Scientist: The target is the phosphohistidine phosphatase SixA from a Desulfurococcaceae archaeon: MLIALMRHGEAEPKKPGVSDDERSLTQDGRLQVIKVASVLGLKPRYVVSSPLKRALETAEIVAGILGVSEVLQRDELLPEYFSLDNLRHLLNSMSLDNKDVVMLVGHSPSLEEVIQELLGGFRIYLSPGALACLEVRYPDLSNSSLKLYLRPELIK

The starting design is a 68-residue minibinder: SEFTPEKQDLLYELLLKLLKRIKKSNGKGNLPSLIKRLVEWIAEAAELRAARRSGKGKKKKKKKKKKD

The predicted pose of the binder on its target:
Amino acid sequence: MLIALMRHGEAEPKKPGVSDDERSLTQDGRLQVIKVASVLGLKPRYVVSSPLKRALETAEIVAGILGVSEVLQRDELLPEYFSLDNLRHLLNSMSLDNKDVVMLVGHSPSLEEVIQELLGGFRIYLSPGALACLEVRYPDLSNSSLKLYLRPELIK
Amino acid sequence: SEFTPEKQDLLYELLLKLLKRIKKSNGKGNLPSLIKRLVEWIAEAAELRAARRSGKGKKKKKKKKKKD
């Protein structure tokens, strides 16, 4: 199966009186996400997001561009919870098979840490709005390979 | 990196295109929350564009009607 792991676009800095979970995408963050989503040649069966506003806004743009009608929110994608074990739990809850494509919108560095575990220690960098698409063997997520890596700053 | 005037104009155009596409999808790719966000983001982008053109950080003023 394919899993596309996307870091949310650039978010507003933390400000006094604005909670961390209320930070929205900057204008540049919105542009980053639009540029990446617009060049994807795949349609996910599911778009799944961390519940944090910046991730949800990212996932909504992606779903809108790719023609996916609903964004699912999952706590497993929160920065403090995302792990290989929680990725397995998330995917197992969705009645998937090895032909499915799932988009997951989350945070740095937990996305890169899980990708590193899946790729046998190979570390990649995700700039805001970047994604890595991995082919994995479902359900145990063994024998992973990197199929696509996109960074918005590399797209005109 | 800087959010240049060129990026601002590009974002404005892309947000308009996305809103039109979502409205035409007859509801199948239509996310109610995305439509609300797009309207807000387009208004914000229009205000910043108007402020840049006026040089005073003010909202766009009506002086010459132009349909976009």

Where do they meet?

Colleague: The binder's first two helices and nearby loops cover two helical stretches of the target, Gln27 to Ile34 and Lys53 to Ile65, and the loop that follows. All structures and effects of substitutions here are computed, not measured.

Scientist: Each mutant is made from the best design so far and compared with it. What do F3V, L31I and L48I do together?

Colleague: That mutant is predicted to bind far worse. Originally, the binder's loop residues Phe3 and Leu31 rest against the target's Gln27 and Asp28, and Ala63 and Ser69, respectively, while Leu48 grazes Gln27. The beta-branched replacements may fit poorly, but the mutant cannot be placed reliably, and none can be singled out.

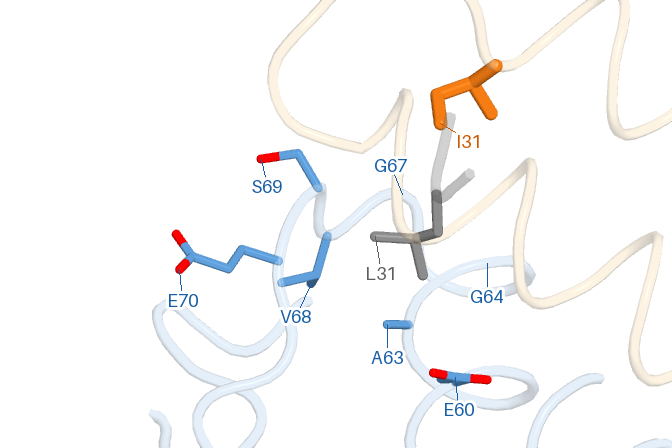
L31I overlaid on the earlier pose near target Ala63 and Ser69, with the old side chain gray, the new one orange and target residues blue. These views use one predicted model apiece and draw its polar contacts as dashes; the description keeps to bonds found in a majority of the models.

Scientist: What about Q8M?

Colleague: It is predicted to bind far worse. The binder's Gln8, in the first helix, has no lasting contact with the target, so contacts don't explain why methionine leaves the pose uncertain.

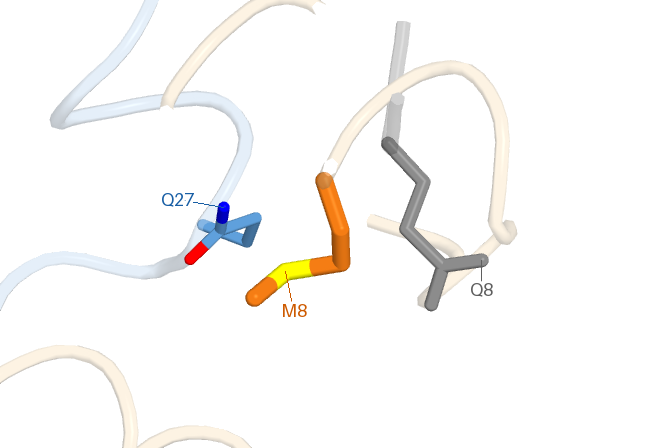
Q8M with target Gln27.

Scientist: And K58P?

Colleague: Predicted binding is about the same, and Lys58 stays. Neither side chain engages the target from this spot in the binder's third helix, which may be why even helix-breaking proline is tolerated.

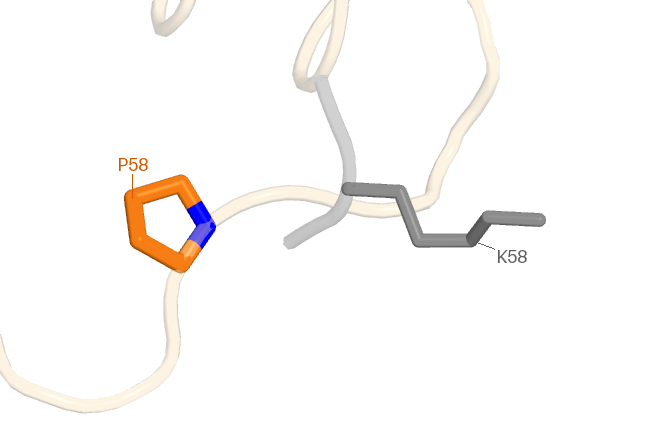
K58P, with the old binder overlaid on the new pose and no target residue close enough to draw.

Scientist: How does W41E fare?

Colleague: It is predicted to bind far worse, with no dependable pose. Trp41, in the binder's second helix, lies across the target's Arg30, Glu57 and Ile61. Glutamate presumably cannot replace that broad ring, and it would bring negative charge near Glu57.

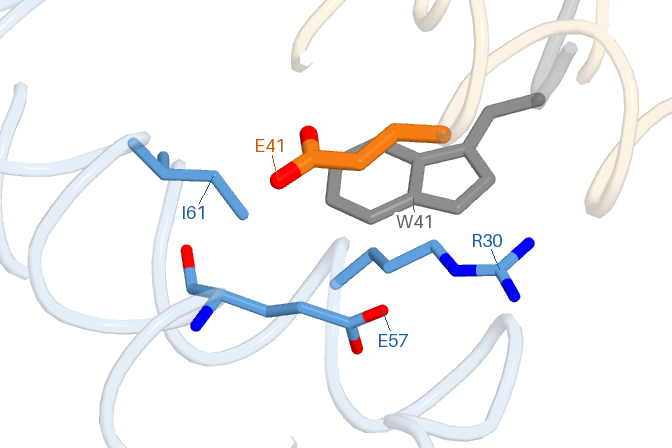
W41E overlaid on the earlier pose, with target Arg30, Glu57 and Ile61.

Scientist: What happens with S1A, F3R and K28R?

Colleague: The trio is predicted to bind far worse. Binder Arg3 fails to keep phenylalanine's contacts with target Gln27 and Asp28, and binder positions 1 and 28 lose their faint contacts with Asp28 and Ser69, respectively. The salt bridge from binder Lys7 to Asp28 also disappears, suggesting that the binder's N-terminal end loosens.

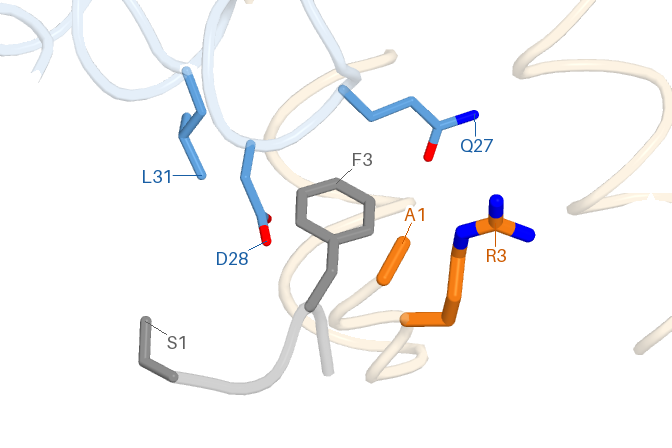
F3R and S1A with target Gln27, Asp28 and Leu31.

Scientist: And L18V, K28D and R37K?

Colleague: This mutant is predicted to bind worse. In the binder's first helix, the shorter Val18 keeps target Ile65 but no longer reaches Gly64. In the second, Lys37 retains only the Glu60 salt bridge, whereas arginine's broader charged group also bridges to Glu57. Binder position 28 stops brushing Ser69. Any of these losses could contribute.

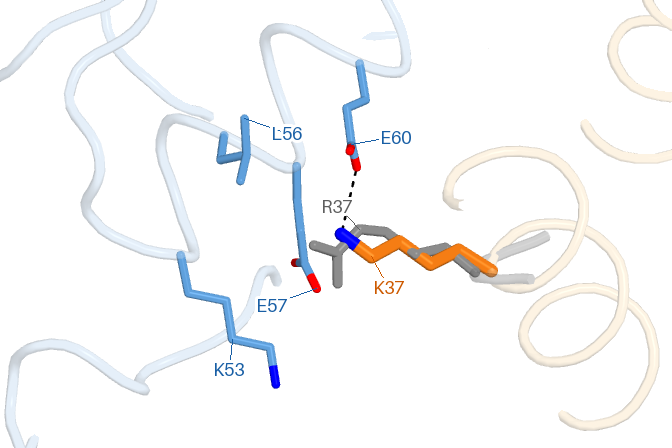
R37K with target Lys53, Glu57 and Glu60.

Scientist: What of F3K, R21Y and I22Q?

Colleague: Together they are predicted to bind far worse, and the placement becomes unreliable. Besides removing the Phe3 ring, they replace binder Arg21, which hydrogen-bonds to the backbone of target Ile65, and put a polar group where Ile22 meets target Gly64. Their effects cannot be separated here.

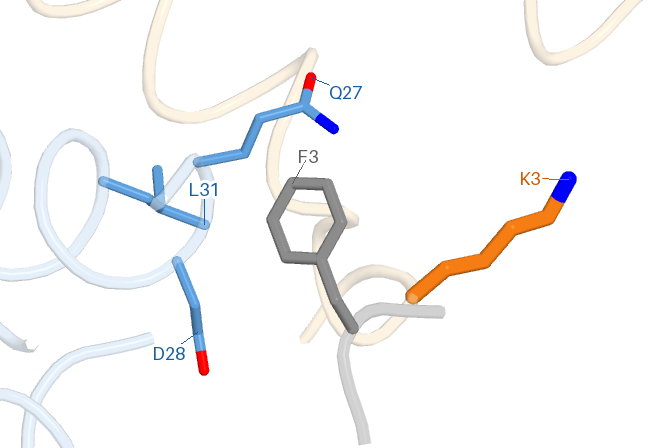
F3K overlaid on the earlier pose, with target Gln27, Asp28 and Leu31.

Scientist: What does L11P do?

Colleague: It is predicted to bind far worse. The binder's Leu11 nestles among target Gln27, Arg30 and Leu31. Proline has less reach and lacks the backbone hydrogen that a helix needs, so it probably damages both the packing and the first helix. No trustworthy pose remains.

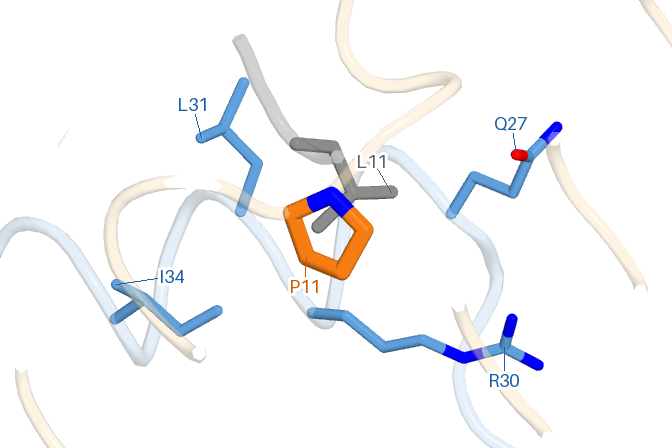
L11P overlaid on the earlier pose, with target Gln27, Arg30 and Leu31.

Scientist: How about L34A, R37V and E44K?

Colleague: The combination is predicted to bind far worse, with no clear docking position. All three lie in the binder's second helix. Alanine trims the leucine covering target Glu60 and Ile61, valine cannot bridge to Glu57 and Glu60, and lysine reverses the charge paired with Arg30. Each is a plausible cause.

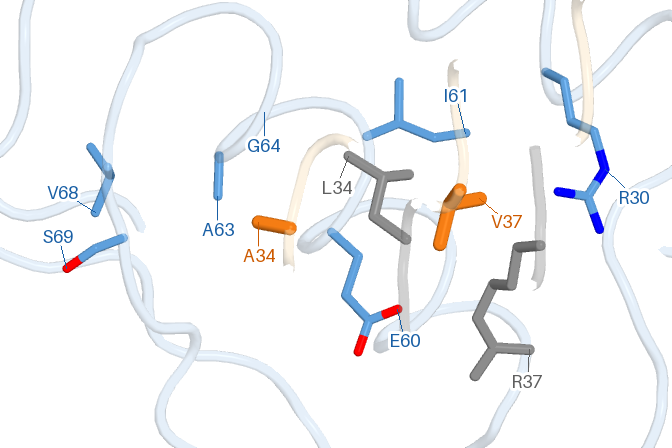
R37V and L34A with target Glu60, Ile61 and Gly64.

Scientist: And L10V, L11R and R37Y?

Colleague: These are predicted to bind far worse, leaving the pose unresolved. The binder's Leu10 and Leu11 both touch the target's Leu31. Valine shortens one, and arginine at the other would put positive charge near target Arg30. Tyrosine also gives up Arg37's salt bridges, so the cause may be shared.

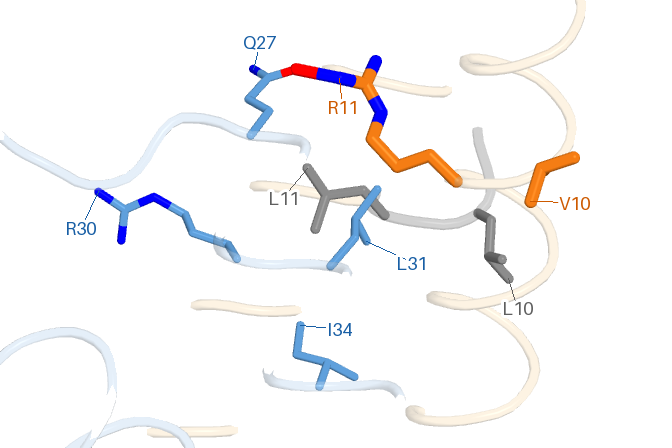
L11R and L10V with target Arg30, Leu31 and Ile34.

Scientist: What about R21I?

Colleague: It is predicted to bind far worse, and the model cannot settle on a pose. Binder Arg21 both leans on target Ile65 and hydrogen-bonds to its backbone. Isoleucine is shorter and has no side-chain donor, suggesting that a nonpolar surface alone is insufficient here.

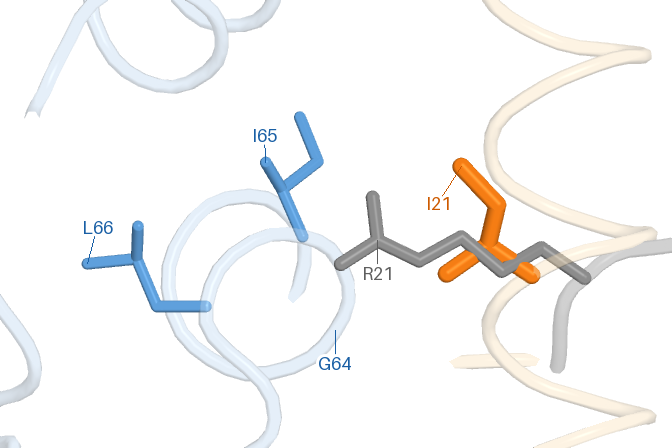
R21I overlaid on the earlier pose, with target Gly64, Ile65 and Leu66.

Scientist: And F3K by itself?

Colleague: Alone, it is predicted to bind far worse, without a reliable placement. Lysine might seem a natural partner for target Asp28, but the flat ring of binder Phe3 apparently suits the surface of Gln27 and Asp28 better. That fits the mutants carrying valine or arginine here too.

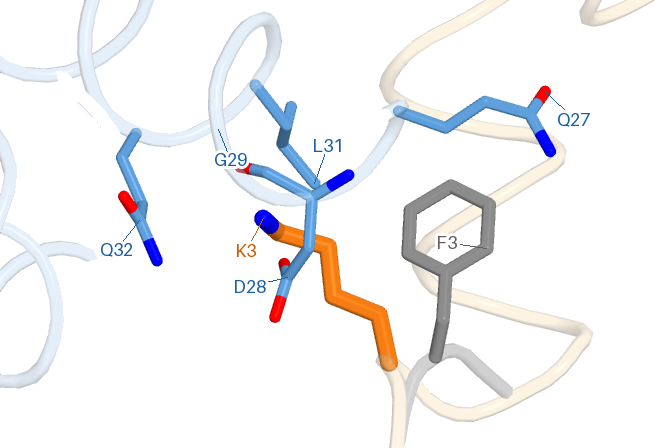
F3K overlaid on the earlier pose, with target Gln27, Asp28 and Leu31.

Scientist: How does L14V compare?

Colleague: It is predicted to bind worse. Binder Val14 still touches target Ile34, as leucine does, but nearby Leu11 loses its contact with target Arg30. The smaller side chain, less suited to a helix, may shift how the first helix sits.

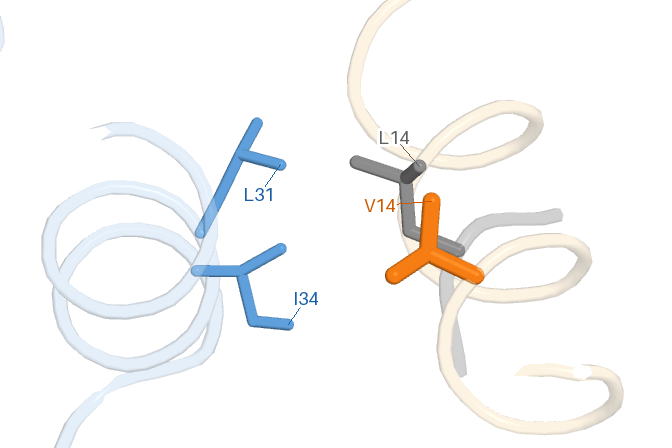
L14V with target Leu31 and Ile34.

Scientist: What comes of L31M?

Colleague: It is predicted to bind better and becomes the best design so far. Methionine in the binder's loop keeps leucine's contacts with target Ala63 and Ser69 and adds Glu60 and Glu70. Its longer, flexible chain probably follows this surface more closely, although binder Ile22 loses touch with Gly64.

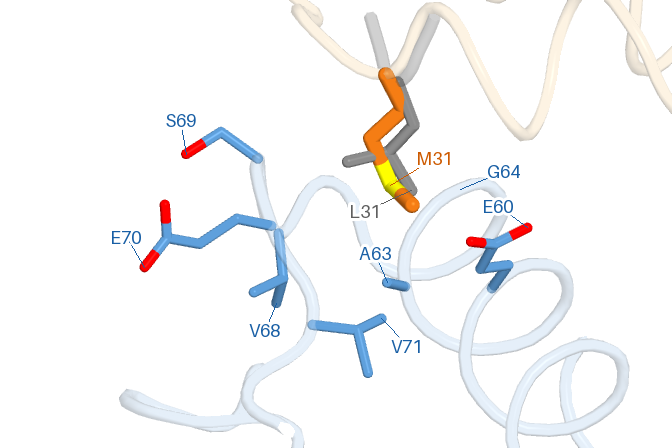
L31M with target Glu60, Ala63, Ser69 and Glu70.

Scientist: With Met31 in place, what about L10M, L18E and K64M?

Colleague: That mutant is predicted to bind far worse, and its position is uncertain. Binder Glu18 would put a charge where leucine meets the nonpolar target Ile65, a likely cost. But the change at Leu10, against target Leu31, could also matter, as could that at binder Lys64, despite its lack of steady contact.

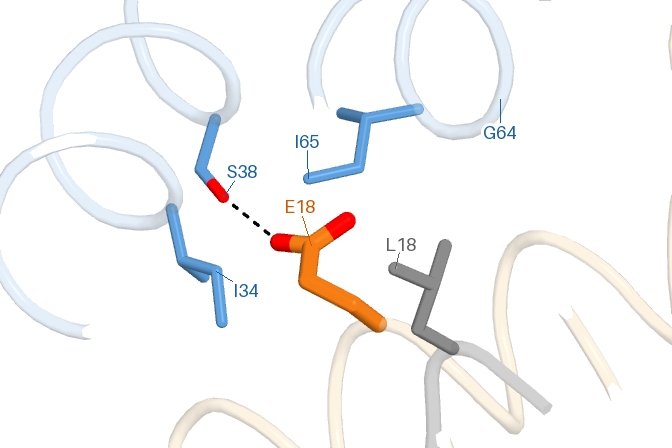
L18E with target Ile34, Gly64 and Ile65.

Scientist: And S33R?

Colleague: It is predicted to bind about as well, so Ser33 stays. In the binder's second helix, serine's hydrogen bond to target Glu60 becomes a salt bridge with added packing. Meanwhile, binder Arg37 no longer lies snugly against Glu60, and Met31 loses Glu70, so gains and losses may cancel.

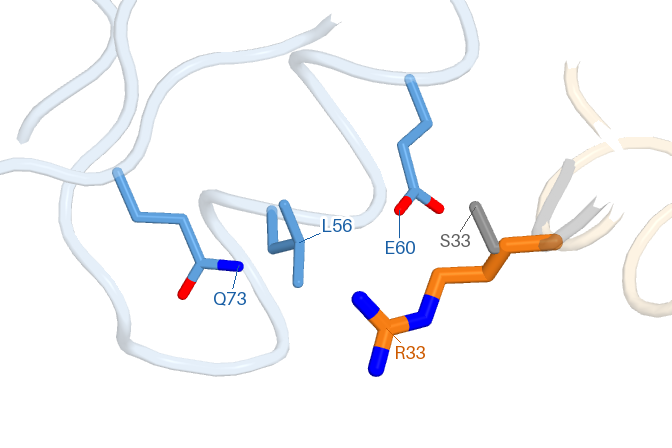
S33R with target Leu56, Glu60 and Gln73.

Scientist: What does N30K do?

Colleague: Predicted binding is essentially unchanged, and it is not carried forward. At this binder loop position, asparagine and lysine both merely skim target Ser69, and the added charge finds no partner.

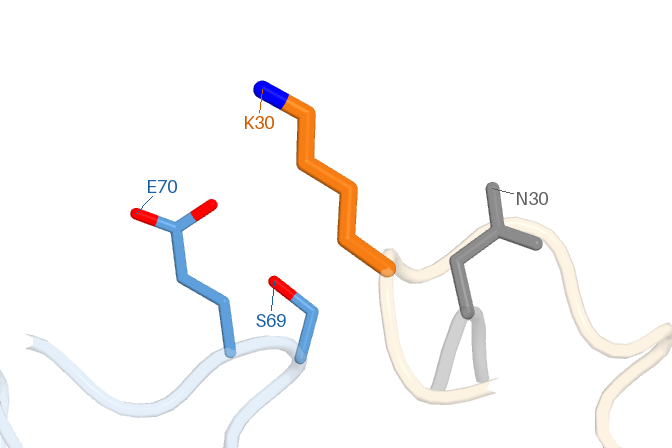
N30K with target Ser69 and Glu70.

Scientist: And L11Y, N30F and L48D?

Colleague: This mutant is predicted to bind better and becomes the best design so far. Binder Tyr11 keeps leucine's contacts with target Gln27, Arg30 and Leu31, reaches Ile34, and hydrogen-bonds to Arg30. Phe30 lies against target Gly64, whose lack of a side chain leaves room for a ring. Asp48 turns a glancing contact with Gln27 into a hydrogen bond. Elsewhere, binder Met31 gains Val71 and Leu34 gains Ile61, while Arg37 packs less against Glu60 and Trp41 loses Glu57. No one substitution can take the credit.

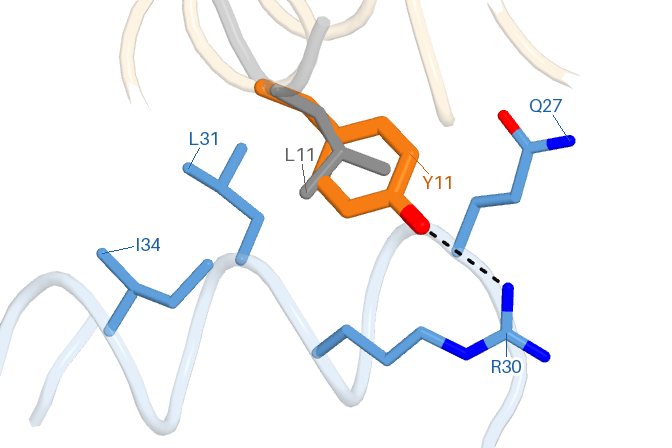
L11Y with target Gln27, Arg30, Leu31 and Ile34.

Scientist: Which design comes out best overall?

Colleague: That last one, carrying L11Y, N30F, L31M and L48D. It is predicted to bind better than the start, with a confidently modelled interface: SEFTPEKQDLYYELLLKLLKRIKKSNGKGFMPSLIKRLVEWIAEAAEDRAARRSGKGKKKKKKKKKKD

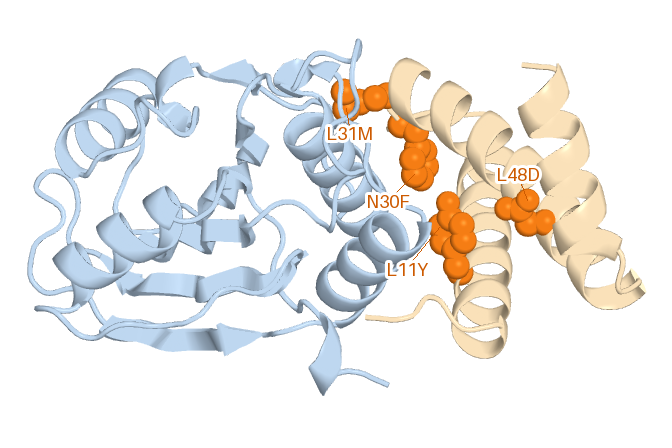
The final complex, with the target pale blue, the binder pale orange and side chains that differ from the start as orange spheres.

Scientist: So what does this target want from a binder?

Colleague: The predictions favor large nonpolar side chains bordered by polar partners. Single substitutions support the binder's Phe3 against target Gln27 and Asp28, Leu14 against Ile34, Arg21 at the Ile65 backbone, Met31 along Glu60 and the target loop, and Trp41 over Arg30 and Ile61.

With less direct evidence, they favor leucines at binder positions 10, 18 and 34, and salt bridges from Lys7 to target Asp28, Arg37 to Glu57 and Glu60, and Glu44 to Arg30. Tyr11, Phe30 and Asp48 are favored as a set.

They disfavor proline at binder position 11, shortening Leu14 or Arg21, and trading the rings at 3 and 41 for charges. Even methionine at position 8, without a steady contact to lose, is disfavored, whereas extra positive charge at 30 or 33 brings no predicted gain.